Biochemist: What is the target, and where does the binder sit?

Structural biologist: It is an ArsR/SmtB family transcription factor from Oceanospirillales, possibly just one domain of it. The binder, a nanobody, sits on a patch of helices and loops. Nothing here comes from an assay; structures and binding effects alike are a model's predictions.

Biochemist: I have the sequences, numbered sequentially along each chain, with no antibody scheme.

Target: MTENQLQSDTPTFGTEAARLFRCLGDSTRLSLMLLIQEQGELCVCELTEALQLSQPKISRHLAQLRQCGLVEDRRQGQWVFYRLPDSLPGWMGRVLAATAAGQARMIEPAIQRLEVMQNRPERCC

Starting nanobody: QVQLVESGGGSVQAGGSLRLSCAASGSTSIIKTYGWFRQAPGKEREGVAALNVLTGATYYANSVKGRFTVSLDNAKNTVYLQMNSLKPEDTALYYCAASEDRGLRRFLKGNVDYWGQGTQVTVSA

A model of the two together, with the target as the first chain:
């Protein structure tokens, strides 16, 4: 995104916030963020089960979130888990927390599907 | 190793308020979730409130939602439970708890790595 990084013309703090909100401005990506926040980390198979969407669609949205800096992956064996980065700006964390509190119903069916899901990957050694 | 020490328990009349404190010490950087459990005489220990350290997101048992607030002061490594509009059925031994896992619902279901010794709360009619 070199063309979008013309430093002399764009205020850094305003551009970063707008970019992050644009990334969250999709119902699927917002649902992914809220689920990952609530669950700690999730793999693609869990997210496809939770949201009842195809794996390619989930993977495309995760790639967009990763490019925005809103998720990172963690590898353990053959599994890839997506989680919030430890470097997440504190203000963005508060936005996600407030959204979760105000929009809990948005992800409730997805959480219920996860709670009964079989064959979820093991997270510890 | 993480140590959790509760304080602030006591006796109060119904409708009153108390604030519990939990000082965390040791390897606290590994903690991803803090929260509170309680155990009334003759009952199973139950989850009360959980807080995600990264984002500040919270999750509460239905019996306390709207009355209790969990919070974290990262600078002091201290977790609080503000208890308002107390009822006799809130009488219990309250435990501070912590987990290396970020899952809030799993936490309230007992996914806990470290426990405090407990502090008594008694609410009289």
């Amino acid at each position: 995104m070199t063309e979008n990084q013309l430093q002399s013309d764009t205020p850094t703090f305003g551009t970063e916030a707008a970019r992050l909100f644009r990334c969250l401005g999709d119902s699927t990506r917002l649902s992914l963020m809220l689920l990952i926040q609530e669950q700690g980390e999730l793999c693609v198979c869990e997210l496809t089960e939770a949201l009842q969407l195809s794996q390619p669609k989930i993977s495309r949205h995760l790639a967009q979130l990763r490019q925005c800096g809103l998720v990172e992956d963690r590898r353990q064996g053959q599994w890839v888990f997506y989680r919030l980065p430890d470097s997440l700006p504190g203000w963005m964390g508060r936005v996600l927390a407030a959204t979760a509190a105000g929009q809990a119903r948005m992800i409730e069916p997805a959480i219920q599907r996860l709670e009964v899901m079989q064959n979820r990957p093991e997270r510890c050694c | 190793q993480v140590q959790l020490v509760e304080s602030g328990g006591g006796s109060v009349q119904a409708g009153g308020s108390l604030r519990l404190s939990c000082a965390a010490s040791g390897s606290t950087s590994i903690i991803k979730t803090y929260g509170w459990f309680r155990q009334a005489p003759g009952k199973e220990r139950e989850g009360v409130a959980a807080l995600n350290v990264l984002t500040g997101a919270t999750y509460y048992a239905n019996s306390v939602k709207g009355r209790f607030t969990v919070s974290l002061d990262n600078a002091k490594n201290t977790v609080y439970l503000q208890m308002n509009s107390l009822k006799p059925e809130d009488t219990a031994l309250y435990y501070c708890a912590a987990s290396e896992d970020r899952g809030l619902r799993r936490f309230l279901k007992g996914n806990v790595d470290y426990w405090g010794q407990g502090t008594q709360v008694t609410v009289s009619a």

The nanobody's G103, in CDR3, grazes the target's E38, Q39 and G40. Is G to L at position 103 predicted to strengthen or weaken binding?

Structural biologist: To weaken it greatly, with no reliable placement on the target. The loop may need glycine's small size or flexible backbone.

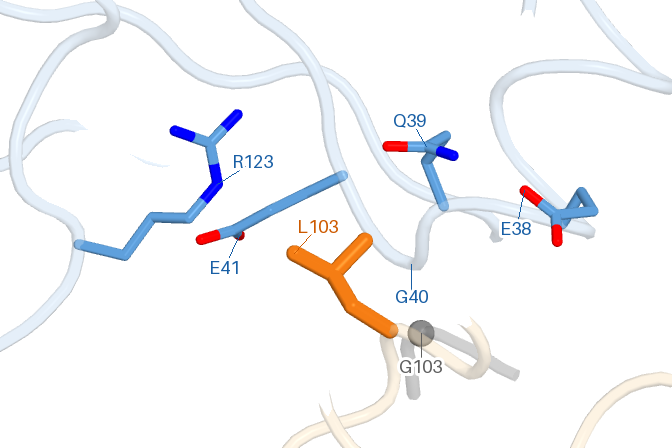
G to L at position 103, overlaid on the earlier pose near E38, Q39 and G40, with the old side chain gray, the new one orange and target residues blue. Only one of the repeated predictions is pictured each time, with dashes for its possible hydrogen bonds; some don't hold up in repeat predictions, and the text doesn't count them.

Biochemist: K109, also in CDR3, just brushes the target's E115. Should I expect K to G at position 109 to leave binding intact, or change it?

Structural biologist: Expect a large change for the worse, and an uncertain pose. Losing a positive charge near E115 may matter, or glycine may loosen the loop.

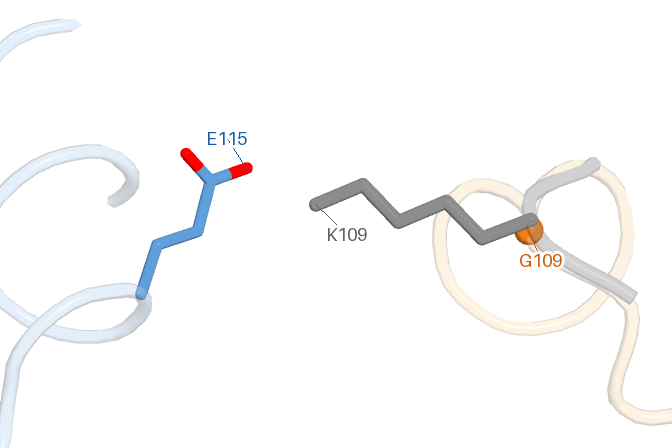
G replaces K at position 109, near the target's E115.

Biochemist: In CDR2, G56 skims the target's A97, and A57 rests against Q37 and A97. True or false: G to L at position 56 with A to I at position 57 would boost affinity.

Structural biologist: False; predicted affinity falls steeply, and the model cannot settle on a complex. Added bulk may crowd the target's helix, though either mutation could be responsible.

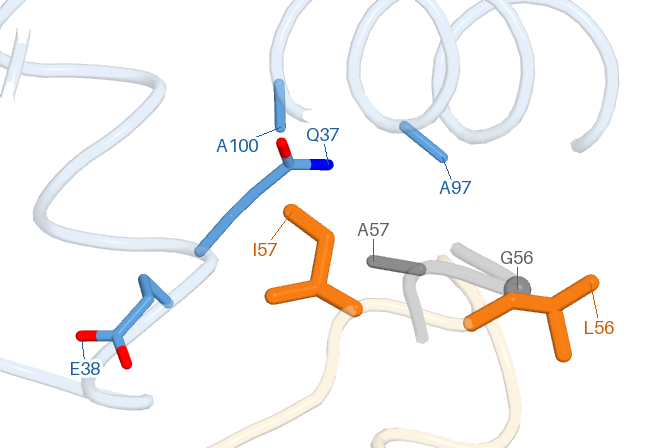
G to L at position 56 and A to I at position 57, with the target's Q37 and A97.

Biochemist: T55, in CDR2, hydrogen-bonds to the target's Q37 and packs against both Q37 and G93. Rate T to S at position 55: helps, hurts, or neutral?

Structural biologist: It hurts badly in the prediction, leaving no trustworthy pose. Serine keeps the hydroxyl, so threonine's methyl probably matters for packing or for orienting that bond.

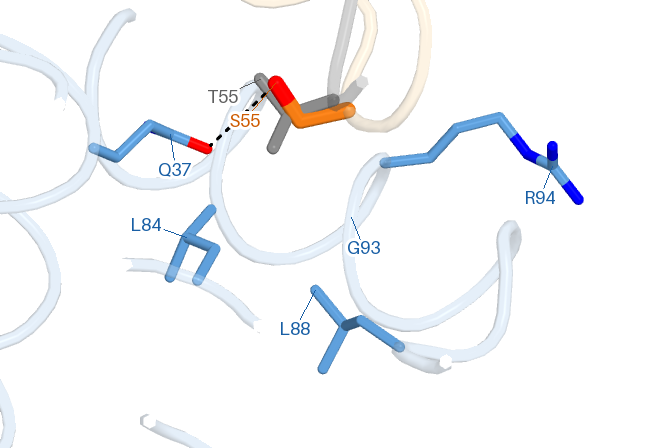
T to S at position 55, beside the target's Q37 and G93.

Biochemist: In CDR3, R102 hydrogen-bonds to the target's L84 backbone and salt-bridges to D86. R106 hydrogen-bonds to the Q39 backbone, close to the target's R120 and R123. Is binding better after R to P at position 102 with R to M at position 106, or not?

Structural biologist: Not. It is predicted to be far worse, with no dependable placement. Neither replacement can make arginine's polar contacts, and proline may distort the loop, but their effects cannot be separated.

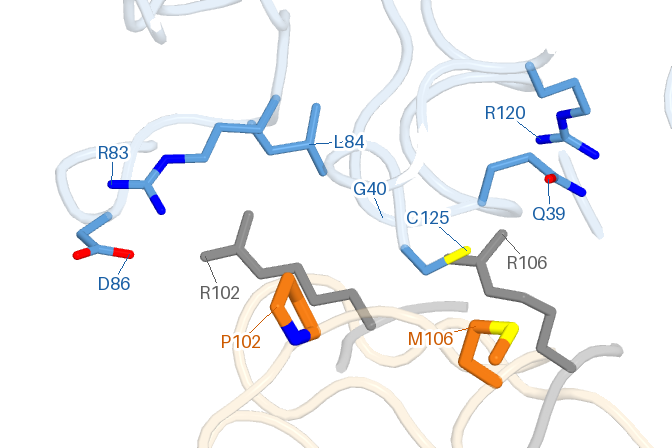
R to P at position 102 and R to M at position 106, with the target's Q39, L84, D86 and R120.

Biochemist: Does R to A at position 106 alone, the arginine bonded to Q39, strengthen or weaken predicted binding?

Structural biologist: It weakens it sharply, and the pose becomes doubtful. Any relief from repulsion by the target's arginines seems outweighed by losing the hydrogen bond or support for the loop.

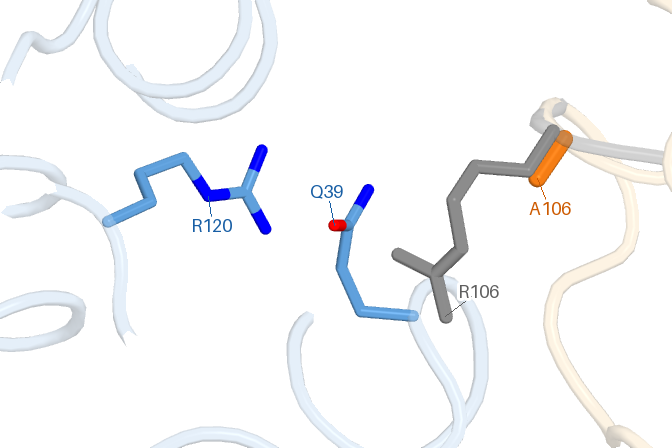
R to A at position 106, near the target's Q39 and R120.

Biochemist: R105, in CDR3, packs against the target's E38 and I111 and salt-bridges to E38, E108 and E115. Should I expect R to M at position 105 to change binding?

Structural biologist: Yes, expect it to be much worse, without a credible pose. Methionine is long enough to pack, so the missing charge amid those glutamates is the likely cause.

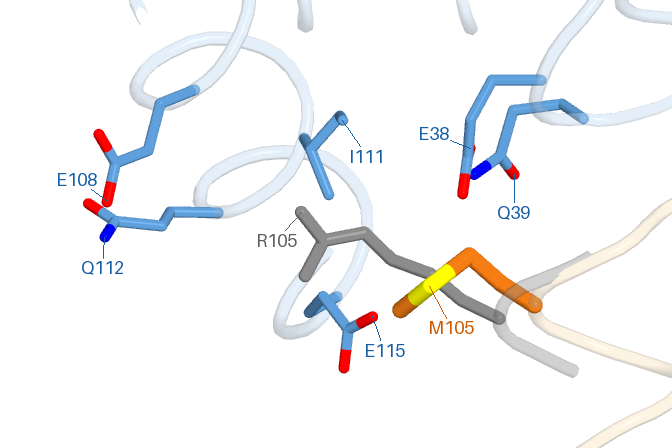
R to M at position 105, among the target's E38, E108, I111 and E115.

Biochemist: Back to T55, against the target's Q37 and G93. True or false: T to R at position 55 would raise affinity.

Structural biologist: False; computed affinity drops heavily, and no placement is convincing. Arginine is probably too long. Together with serine, this suggests a snug space that suits threonine.

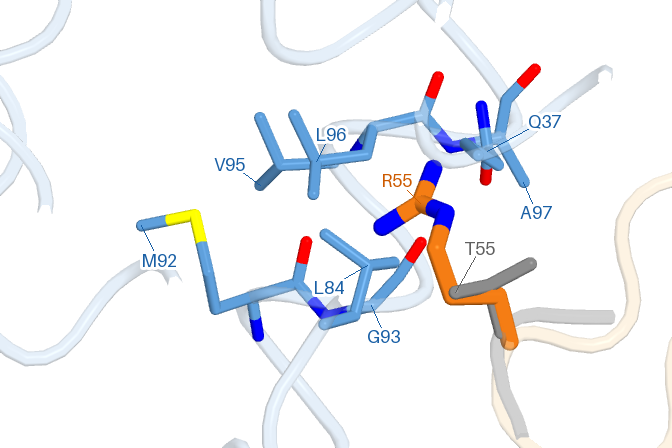
T to R at position 55, overlaid on the earlier pose near the target's Q37, G93 and A97.

Biochemist: Rate G to Y at position 103, the glycine grazing the target's E38, Q39 and G40.

Structural biologist: It is predicted to hurt severely, with the pose unresolved. An aromatic ring fares like leucine, again suggesting limited room or a backbone shape that needs glycine.

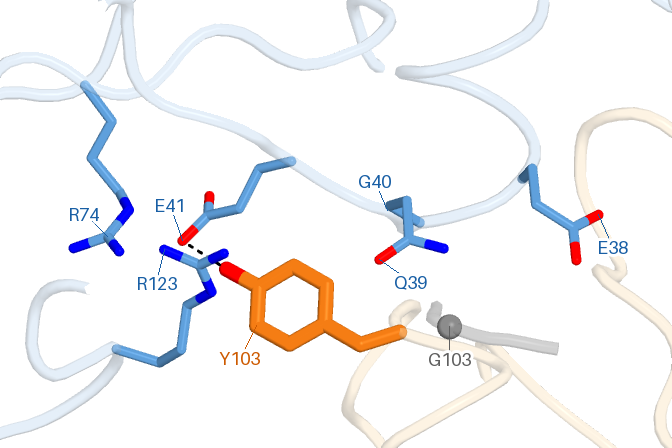
G to Y at position 103, by the target's E38, Q39, G40 and E41.

Biochemist: L54, in CDR2, lies against the target's L84 and D86. Is binding better after L to D at position 54 together with G to Y at position 103?

Structural biologist: No, the prediction is far worse and the placement unreliable. Aspartate could repel D86 and forfeit hydrophobic packing, but tyrosine is already damaging alone, so aspartate's share is unknown.

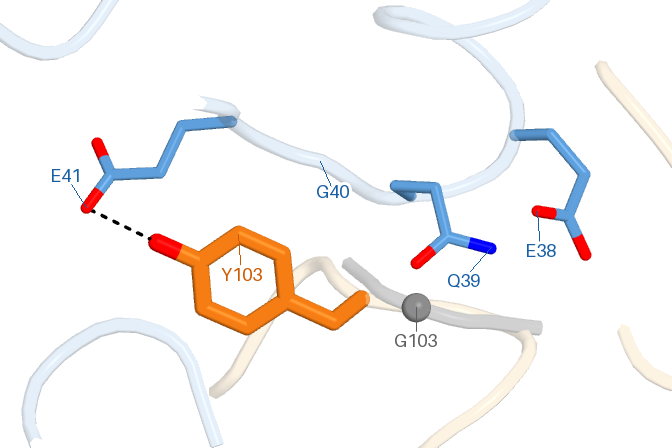
The G to Y mutation at position 103 in this variant, with the target's E38, Q39 and G40.

Biochemist: Take L54 again, with A57, which touches the target's Q37 and A97. Do L to I at position 54 and A to L at position 57 strengthen or weaken binding?

Structural biologist: They are predicted to weaken it greatly, and no clear pose emerges. Both variants that enlarge A57 fare poorly, hinting at tight space, but each carries a second mutation.

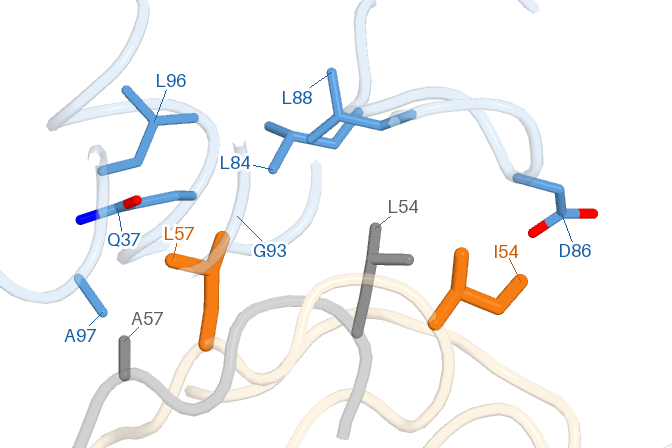
L to I at position 54 and A to L at position 57, with the target's Q37, L84, D86 and A97.

Biochemist: E100 and D113, in CDR3, have no consistent target contact. Should I expect E to K at position 100 with D to N at position 113 to leave binding intact?

Structural biologist: Expect a change for the better; this variant becomes the current lead. Neither new residue touches the target consistently, so contacts don't explain it. A more positive loop might suit the acidic site, but neither mutation can be credited alone.

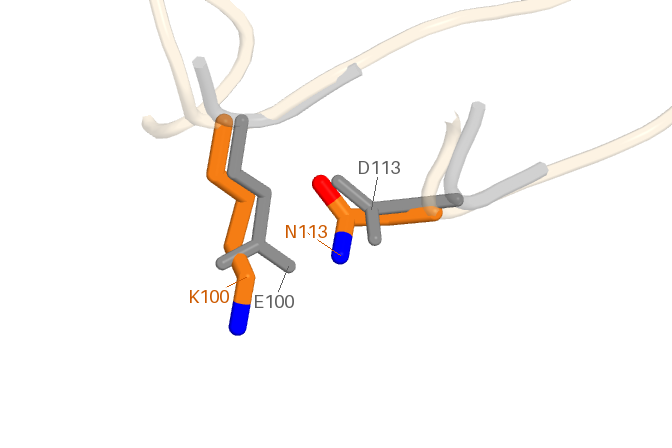
E to K at position 100 and D to N at position 113, with no target residue close enough to draw.

Biochemist: L104, in CDR3, makes a backbone-to-backbone hydrogen bond with the target's E38. True or false: L to A at position 104 would boost the current lead's affinity.

Structural biologist: True, predicted affinity goes up, and the mutation is kept. The bond survives, since it needs no side chain, and the nanobody's Y59 now packs against E38. Trimming leucine may let the surfaces settle closer.

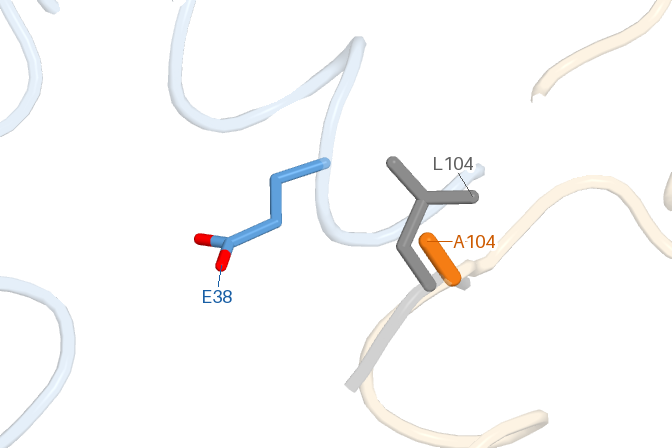
L to A at position 104, beside the target's E38.

Biochemist: Given that CDR2 contact with E38, rate Y to R at position 59.

Structural biologist: It hurts greatly in the model, which loses any firm pose, so tyrosine stays. Although arginine could pair with glutamate, the flat ring's packing seems more valuable here.

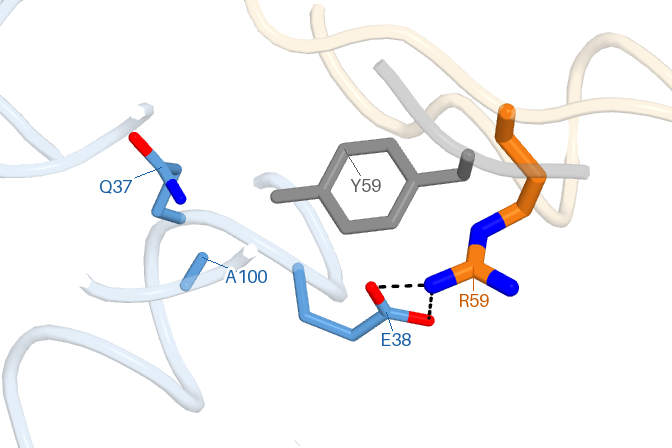
Y to R at position 59, near the target's Q37, E38 and A100.

Biochemist: N52, in CDR2, hydrogen-bonds to the target's Q37 backbone. Is binding better after N to L at position 52, or not?

Structural biologist: Better, yes, as predicted, and the mutation is kept. Leucine packs against Q37, while the nanobody's R102 gains packing on the target's G40 and R83, despite R83's like charge. A closer fit apparently outweighs the lost bond.

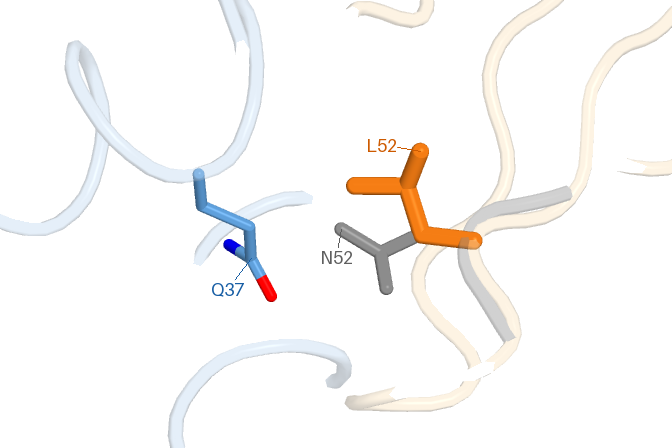
N to L at position 52, against the target's Q37.

Biochemist: Which design is best overall?

Structural biologist: That one, combining E to K at position 100, D to N at position 113, L to A at position 104 and N to L at position 52. Its predicted binding is far better than the start's, with a confidently modelled interface.

Final nanobody: QVQLVESGGGSVQAGGSLRLSCAASGSTSIIKTYGWFRQAPGKEREGVAALLVLTGATYYANSVKGRFTVSLDNAKNTVYLQMNSLKPEDTALYYCAASKDRGARRFLKGNVNYWGQGTQVTVSA

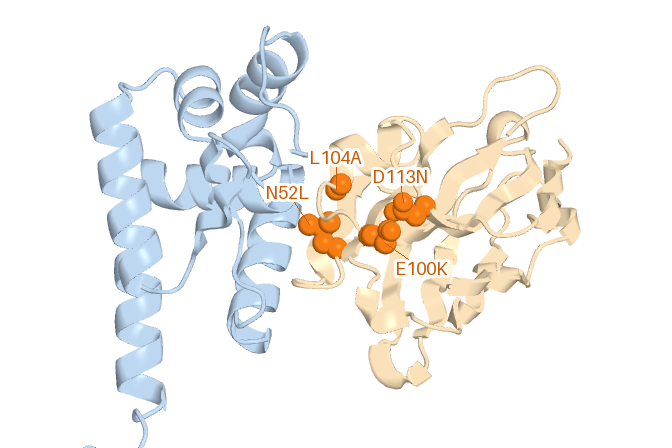
The final complex, with the target pale blue, the nanobody pale orange and side chains that differ from the start as orange spheres.

Biochemist: So what does this target want from a binder?

Structural biologist: The predictions favor close packing around the target's Q37 and E38, with positive charges facing its acidic residues. In CDR2, that means leucine at 52, threonine at 55 and tyrosine at 59. L54, G56 and A57 seem worth keeping, though they change only in pairs of mutations.

In CDR3, R102 reaches the target's D86, R105 bridges to E38 and E115, and K109 now pairs with E115. Alanine suffices for the backbone bond at 104, and removing the acidic pair at 100 and 113 is favored. The predictions argue against bulk at 103, resizing T55, arginine at 59, and stripping the charge from R105, K109 or R106, even though R106 shows no steady contact in the final complex.